An antibody approaching this site on a DUF4440 domain-containing protein faces a mixed chemical problem. A hairpin of two strands presents nonpolar surface alongside exposed backbone groups, while lysines, arginines and a few acidic residues lie around it. Covering such a surface displaces water, so the polar groups that become buried need new partners.

All structures and binding effects described here come from computation, and none has been measured. Antibody residues carry the label VH or VL, and unlabelled residues belong to the target. Numbering runs sequentially along each chain and follows no antibody scheme.

The target sequence is: MTTPQDAIAARRKLTNKLIAAKDAARLRPFFDPRITLIAGDGSLLLGAEDVLAAFAGQFADKGFVAYVRTTEDITLDAEGARAAERGRWVGTWKDAAEQSGTYLATWKKVTGQWVIENELFVTLA

The starting antibody Fv is: VH: EVQLVQSGAEVKKPGASVKVSCKASGYTSDGYVYHWVRQAPGQGLEWIGYISPQEGTTTYRRKFQGRVTMTADTSTSTVYMELSSLRSEDTAVYYCARGSDDILHFAYWGQGTLVTVSS VL: DVQVTQSPSSLSASVGDRVTITCRSSQSKKEAPSRNYLSWYLHKPGKAPQLLIYEVSNRFSGVPDRFSGSGSGTDFTLTISSLQPEDFATYYCQQLLSRSATFGQGTKVEIK

In the starting model, VH Leu104, VL Tyr37 and VL Leu96 surround Val110 of the hairpin. VH Val33, VH His35 and VH Tyr50 cover the turn from Thr111 to Gln113, and VL Leu97 and VL Ser98 form backbone hydrogen bonds with it. To one side, VH Glu55 makes a salt bridge with Lys109 and a hydrogen bond to Trp114. Each design below is built on the running best and compared with it.

We begin with VH Ile103Thr in CDR-H3, where the isoleucine has no consistent contact with the target. The design ranks better and becomes the running best. Threonine finds no regular partner either, so the contacts do not explain the gain. A smaller, more polar side chain may simply suit this loop.

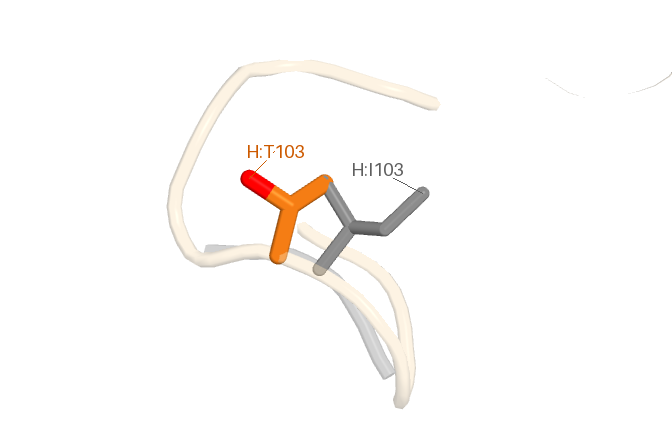
VH Ile103Thr is shown with the old side chain in gray and the new in orange; target residues, blue in the close-ups, are too distant to appear here. Here and below, any dashes link polar atoms that lie close in one sampled model; the text counts only contacts that most of the models share.

The next design is VH Glu55Ala/VL Leu96Tyr. In the current model the CDR-H2 glutamate does not hold its starting contacts, while the CDR-L3 leucine lies against Val110 and Thr111. Predicted affinity decreases sharply, and neither mutation is kept. The complex cannot be modelled reliably. Tyrosine may be too bulky beside the hairpin, although losing the glutamate could also matter.

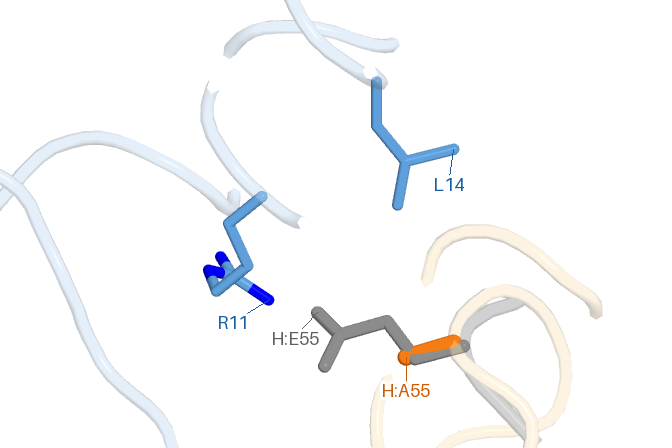
VH Glu55Ala is shown with target Arg11 and Leu14.

In VH Tyr50His/VL Ser34Thr, the CDR-H2 tyrosine being replaced covers Thr111 and Gly112, and the CDR-L1 serine grazes Lys108. Predicted binding is essentially unchanged, so the running best stays. Histidine retains the Thr111 contact, and threonine brushes Lys109 and Val110. Nearby, the VL Pro33 backbone gains a hydrogen bond to Lys108, while VL Asn36 stops packing against Arg34. A smaller aromatic ring seems able to do much of the tyrosine's work.

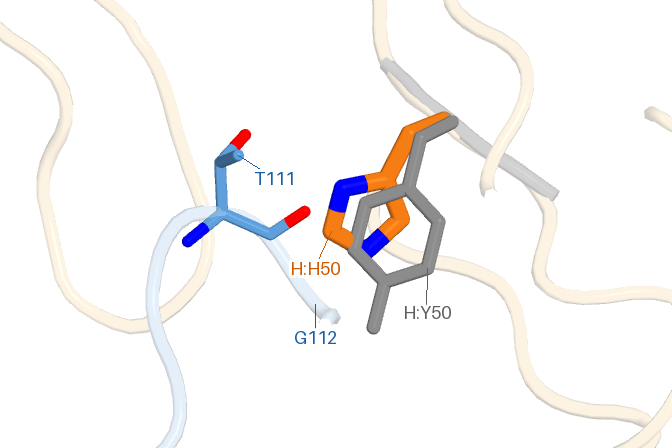
VH Tyr50His is shown with target Thr111 and Gly112.

VH Tyr50Asp/VL Ala32Ile changes the same ring over the turn, together with a CDR-L1 alanine that has no regular target partner. This design ranks worse and is set aside. Aspartate hardly reaches Thr111 and Gly112, the isoleucine remains unengaged, and the backbone hydrogen bond from VL Ser98 to Gly112 disappears. The likelier cause is the aspartate, since a short, charged side chain is a poor substitute for a flat packing surface.

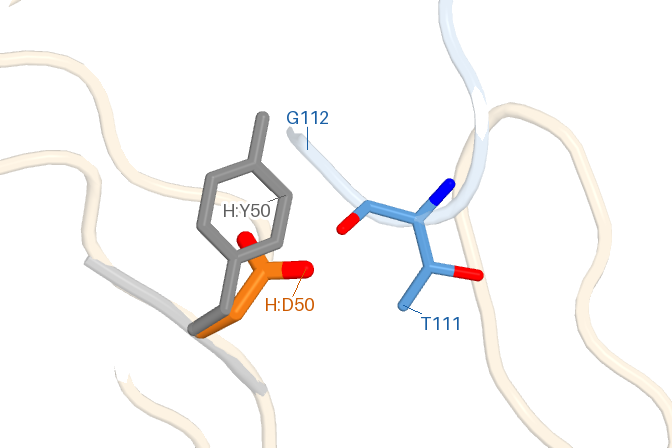
VH Tyr50Asp is shown with target Thr111 and Gly112.

Now consider VH Val33Ser/VH Asp101His. The CDR-H1 valine rests on Gln113, and the CDR-H3 aspartate lightly touches Arg28. The pair is predicted to destabilize the complex severely and is dropped. With no dependable bound structure, we can only suggest causes: lost nonpolar packing at the turn, lost negative charge near an arginine, or both.

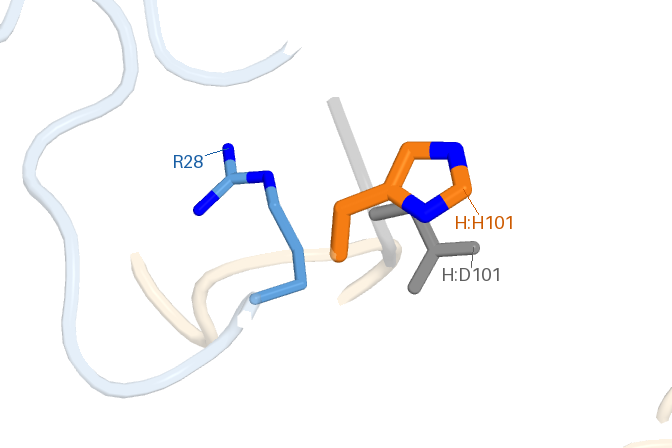
VH Asp101His is shown with target Arg28.

VH Gln54Tyr/VH Glu55Arg alters neighbours in CDR-H2. In the running best, the glutamine just reaches Leu14 and the glutamate has no persistent contact. The design is expected to be a much weaker binder, and it is not kept. Its placement on the target is uncertain. Both side chains grow, and arginine brings positive charge to a position that can approach Lys109, so crowding and repulsion are each plausible.

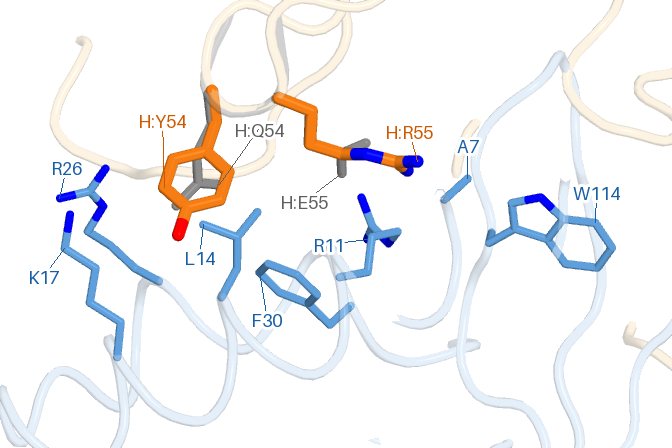
VH Gln54Tyr/VH Glu55Arg is shown with target residues including Ala7, Arg11, Leu14 and Trp114.

VH Leu104Arg/VL Ser100Thr replaces the CDR-H3 leucine that sits against Val110 and a CDR-L3 serine at the edge of Thr111. Predicted binding is greatly reduced, and the running best stands. No convincing arrangement of the complex emerges. Arginine is the stronger suspect, because burying a charge against valine is costly, but the extra methyl group of threonine is not tested separately.

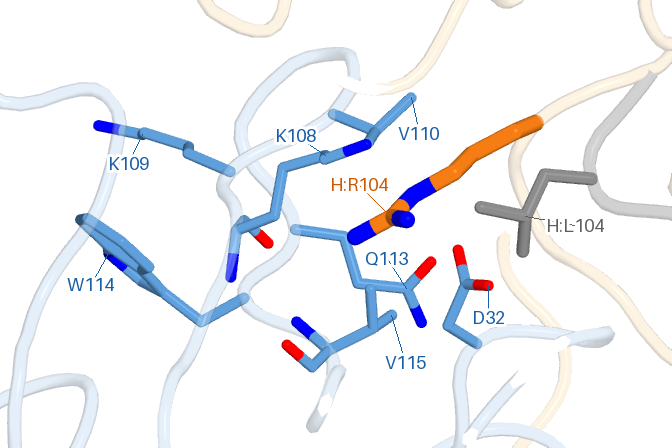
VH Leu104Arg is shown with target residues including Asp32, Lys108, Val110 and Gln113.

In VH Asp102Ala/VL Tyr37Leu, the original CDR-H3 aspartate skims Arg28, and the CDR-L1 tyrosine presses against Val110. The design ranks far worse and is discarded. The model is too uncertain to assign new contacts. Leucine is hydrophobic but lacks the reach, flat face and hydroxyl of tyrosine, which may leave Val110 poorly enclosed. Removing the acid could add to the loss.

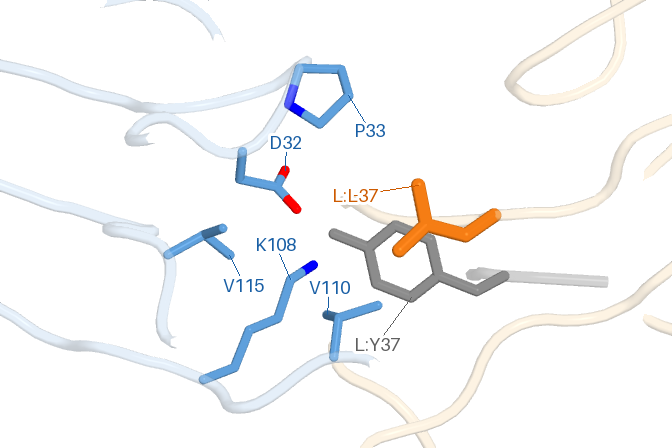
VL Tyr37Leu is shown with target Asp32, Pro33, Lys108, Val110 and Val115.

Next comes VH Gly31Ala/VL Leu97Tyr. The CDR-H1 glycine has a glancing contact with Gln113, and the CDR-L3 leucine bonds to Thr111, backbone to backbone. Predicted affinity stays about the same, and the mutations are not carried forward. Both contacts persist, and VL Tyr54 now meets Arg28. A backbone hydrogen bond can survive a change of side chain, which probably explains the tolerance at VL position 97.

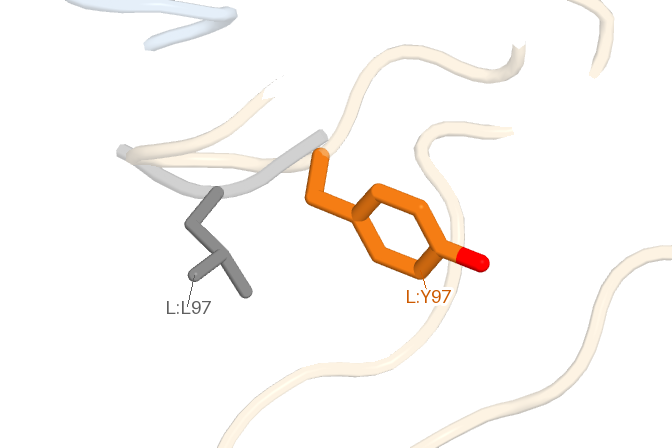
VL Leu97Tyr is shown, with no target residue near enough to draw.

VL Pro33Ser changes only a CDR-L1 proline that lacks a stable contact in the running best. The design ranks about level and is not adopted. The serine backbone forms a hydrogen bond to Lys108 and VL Arg99 leans on Lys109, but VL Asn36 loses its packing with Arg34. These changes may offset one another.

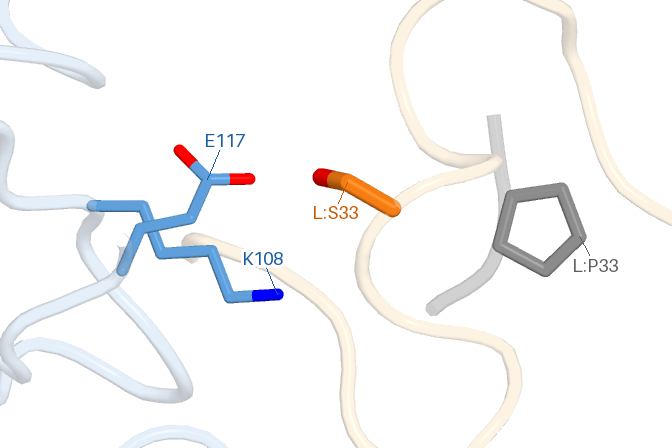
VL Pro33Ser is shown with target Lys108 and Glu117.

Further along CDR-L1 lies VL Arg35Gln/VL Asn36Asp. The arginine has no lasting contact in the current model, while the asparagine packs against Arg34 and hydrogen-bonds to it. The pair is predicted to stabilize the complex, and both mutations join the running best. Aspartate forms a salt bridge with Arg34 and packs against both it and target Pro33, while glutamine stays unengaged. Removing a positive charge and adding a negative one should each favor approach to Arg34, so the two may share the credit.

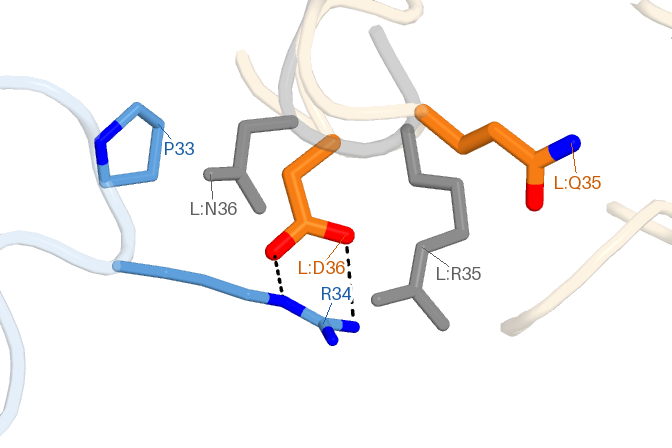
VL Arg35Gln/VL Asn36Asp is shown with target Pro33 and Arg34.

VH Tyr50Thr/VL Leu96Tyr shrinks the residue covering Thr111 and Gly112 and enlarges the one against Val110 and Thr111. Predicted affinity decreases steeply, leaving the running best in place. No trustworthy bound structure results. Both designs containing VL Leu96Tyr fare very poorly, which suggests limited room there, although each carries another mutation that could be harmful.

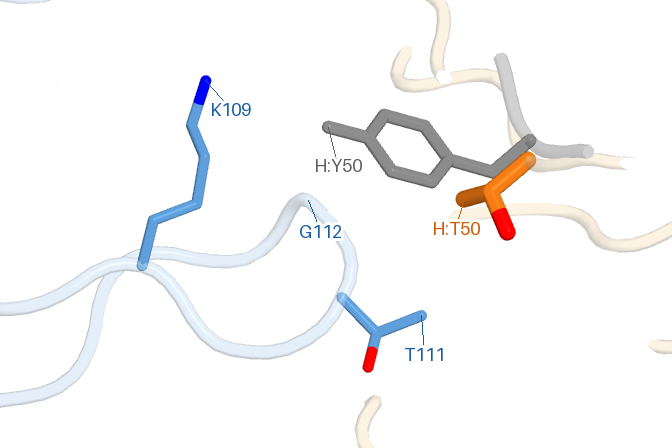
VH Tyr50Thr is shown with target Lys109, Thr111 and Gly112.

Take next VH Glu55Val/VL Ser34Asp. In this running best, the glutamate pairs with Lys109, hydrogen-bonds to Trp114, lies against Pro4 and Ala7, and makes a backbone hydrogen bond with Thr2. The serine only grazes Asp32, Arg34 and Lys108. The design is expected to be a far weaker binder and is rejected. Its contacts cannot be assigned with confidence, but valine cannot reproduce the polar interactions of a carboxylate, and the new aspartate may be repelled by Asp32.

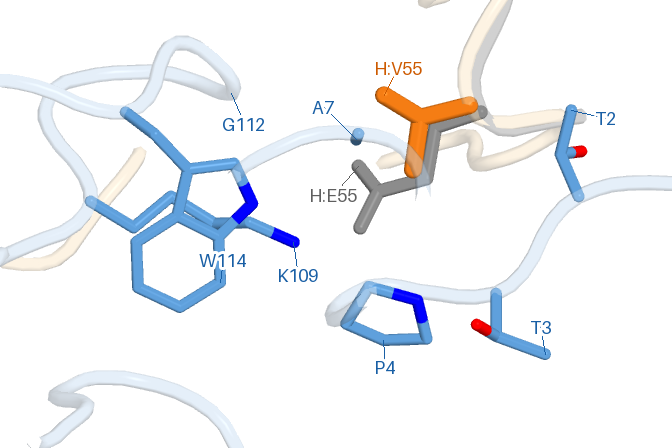
VH Glu55Val is shown with target residues including Pro4, Ala7, Lys109 and Trp114.

VH Thr103Ile/VL Ser34Asp repeats the mutation of that lightly engaged serine and restores isoleucine where threonine now brushes Pro29. Predicted binding is reduced, so neither change is kept. Isoleucine also brushes Pro29. The aspartate gains a salt bridge with Lys108, but both it and VL Asp36 sit close to the negative Asp32. VL Tyr37 gains a hydrogen bond to Asp32, while VL Leu97 and VL Ser100 lose backbone hydrogen bonds to Thr111. Clustered acids may cancel the value of the salt bridge, though undoing the earlier gain at VH position 103 could itself explain the result.

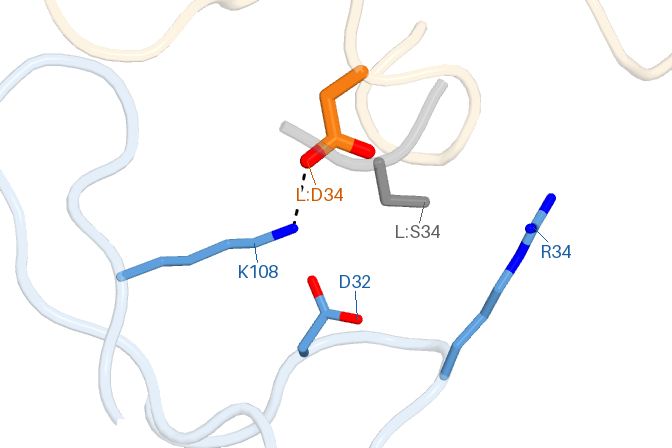
VL Ser34Asp is shown with target Asp32, Arg34 and Lys108.

VH Asp102Glu/VL Ser34Tyr lengthens an acid that just reaches Arg28 and Pro29, and replaces the same serine near Asp32, Arg34 and Lys108. Predicted affinity increases greatly, and this design becomes the running best. Glutamate keeps the same marginal contacts, whereas tyrosine lies against Lys108 and Val110 and hydrogen-bonds to the Lys109 backbone. Hydrogen bonds also appear from the VL Pro33 backbone to Lys108 and from VL Tyr37 to Asp32, although VL Leu97 and VL Ser100 give up some backbone bonding to Thr111. The tyrosine probably helps by covering more of the hairpin while satisfying a backbone group, but its effect is not separated from that of the glutamate.

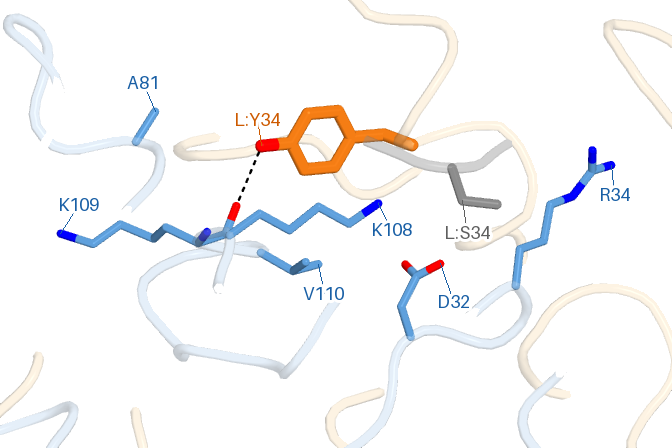
VL Ser34Tyr is shown with target residues including Lys108, Lys109 and Val110.

In VH Asp101Asn/VL Asn58Arg, the outgoing aspartate now forms a salt bridge with Arg26, and the CDR-L2 asparagine has faint contacts with Arg28 and Glu49. Predicted binding is about unchanged, and the running best is retained. The new asparagine still lies against Arg26 but loses the charge pairing. The arginine makes a salt bridge with Glu49, yet also packs against the positive Arg28. Gains and costs appear to balance.

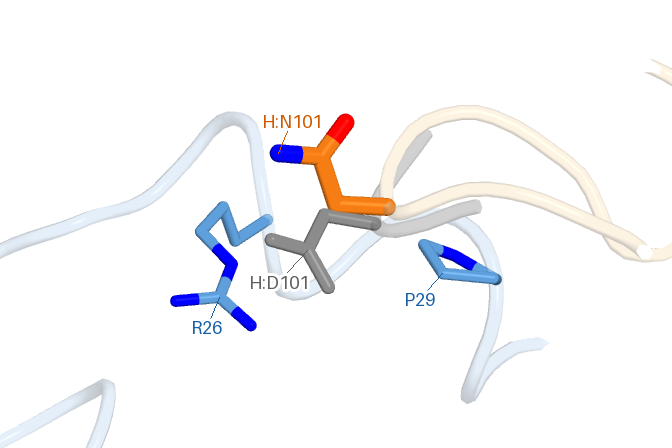
VH Asp101Asn is shown with target Arg26 and Pro29.

The best design overall carries VH Asp102Glu/VH Ile103Thr/VL Ser34Tyr/VL Arg35Gln/VL Asn36Asp and is expected to be a much stronger binder than the start.

Its sequence is: VH: EVQLVQSGAEVKKPGASVKVSCKASGYTSDGYVYHWVRQAPGQGLEWIGYISPQEGTTTYRRKFQGRVTMTADTSTSTVYMELSSLRSEDTAVYYCARGSDETLHFAYWGQGTLVTVSS VL: DVQVTQSPSSLSASVGDRVTITCRSSQSKKEAPYQDYLSWYLHKPGKAPQLLIYEVSNRFSGVPDRFSGSGSGTDFTLTISSLQPEDFATYYCQQLLSRSATFGQGTKVEIK

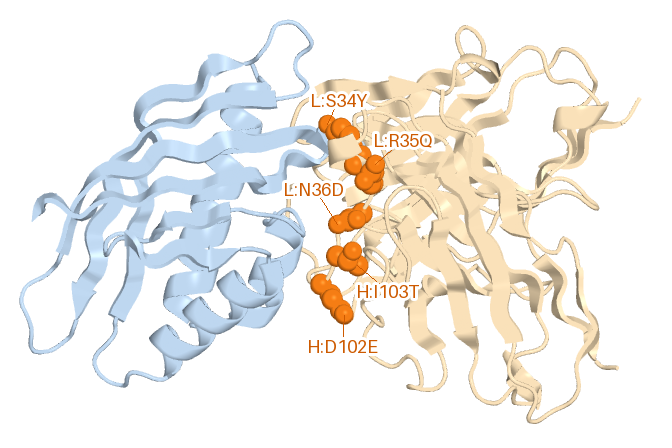
The whole final complex is shown with the target in pale blue, the antibody in pale orange, and the side chains that differ from the start as orange spheres.

The predictions favor a binder that encloses Val110 and the adjoining turn with closely fitting side chains. That means leucines at VH 104 and VL 96, tyrosines at VL 34 and VL 37, valine at VH 33, and a ring at VH 50, where histidine also appears acceptable. The backbone of VL 97 and VL 98 should stay placed to hydrogen-bond with Thr111 and Gly112, while the side chain at VL 97 has more freedom.

Around this core, the models favor acids facing the target's bases: VH Glu55 with Lys109, VL Asp36 with Arg34 and, less decisively, VH Asp101 with Arg26. Threonine is preferred to isoleucine at VH 103, and the best design has glutamate at VH 102 and a neutral residue at VL 35. The things to avoid, all inferred from paired mutations, are charge or lost packing in the core, extra bulk at VL 96, loss of the acid at VH 55, and a further acid beside target Asp32.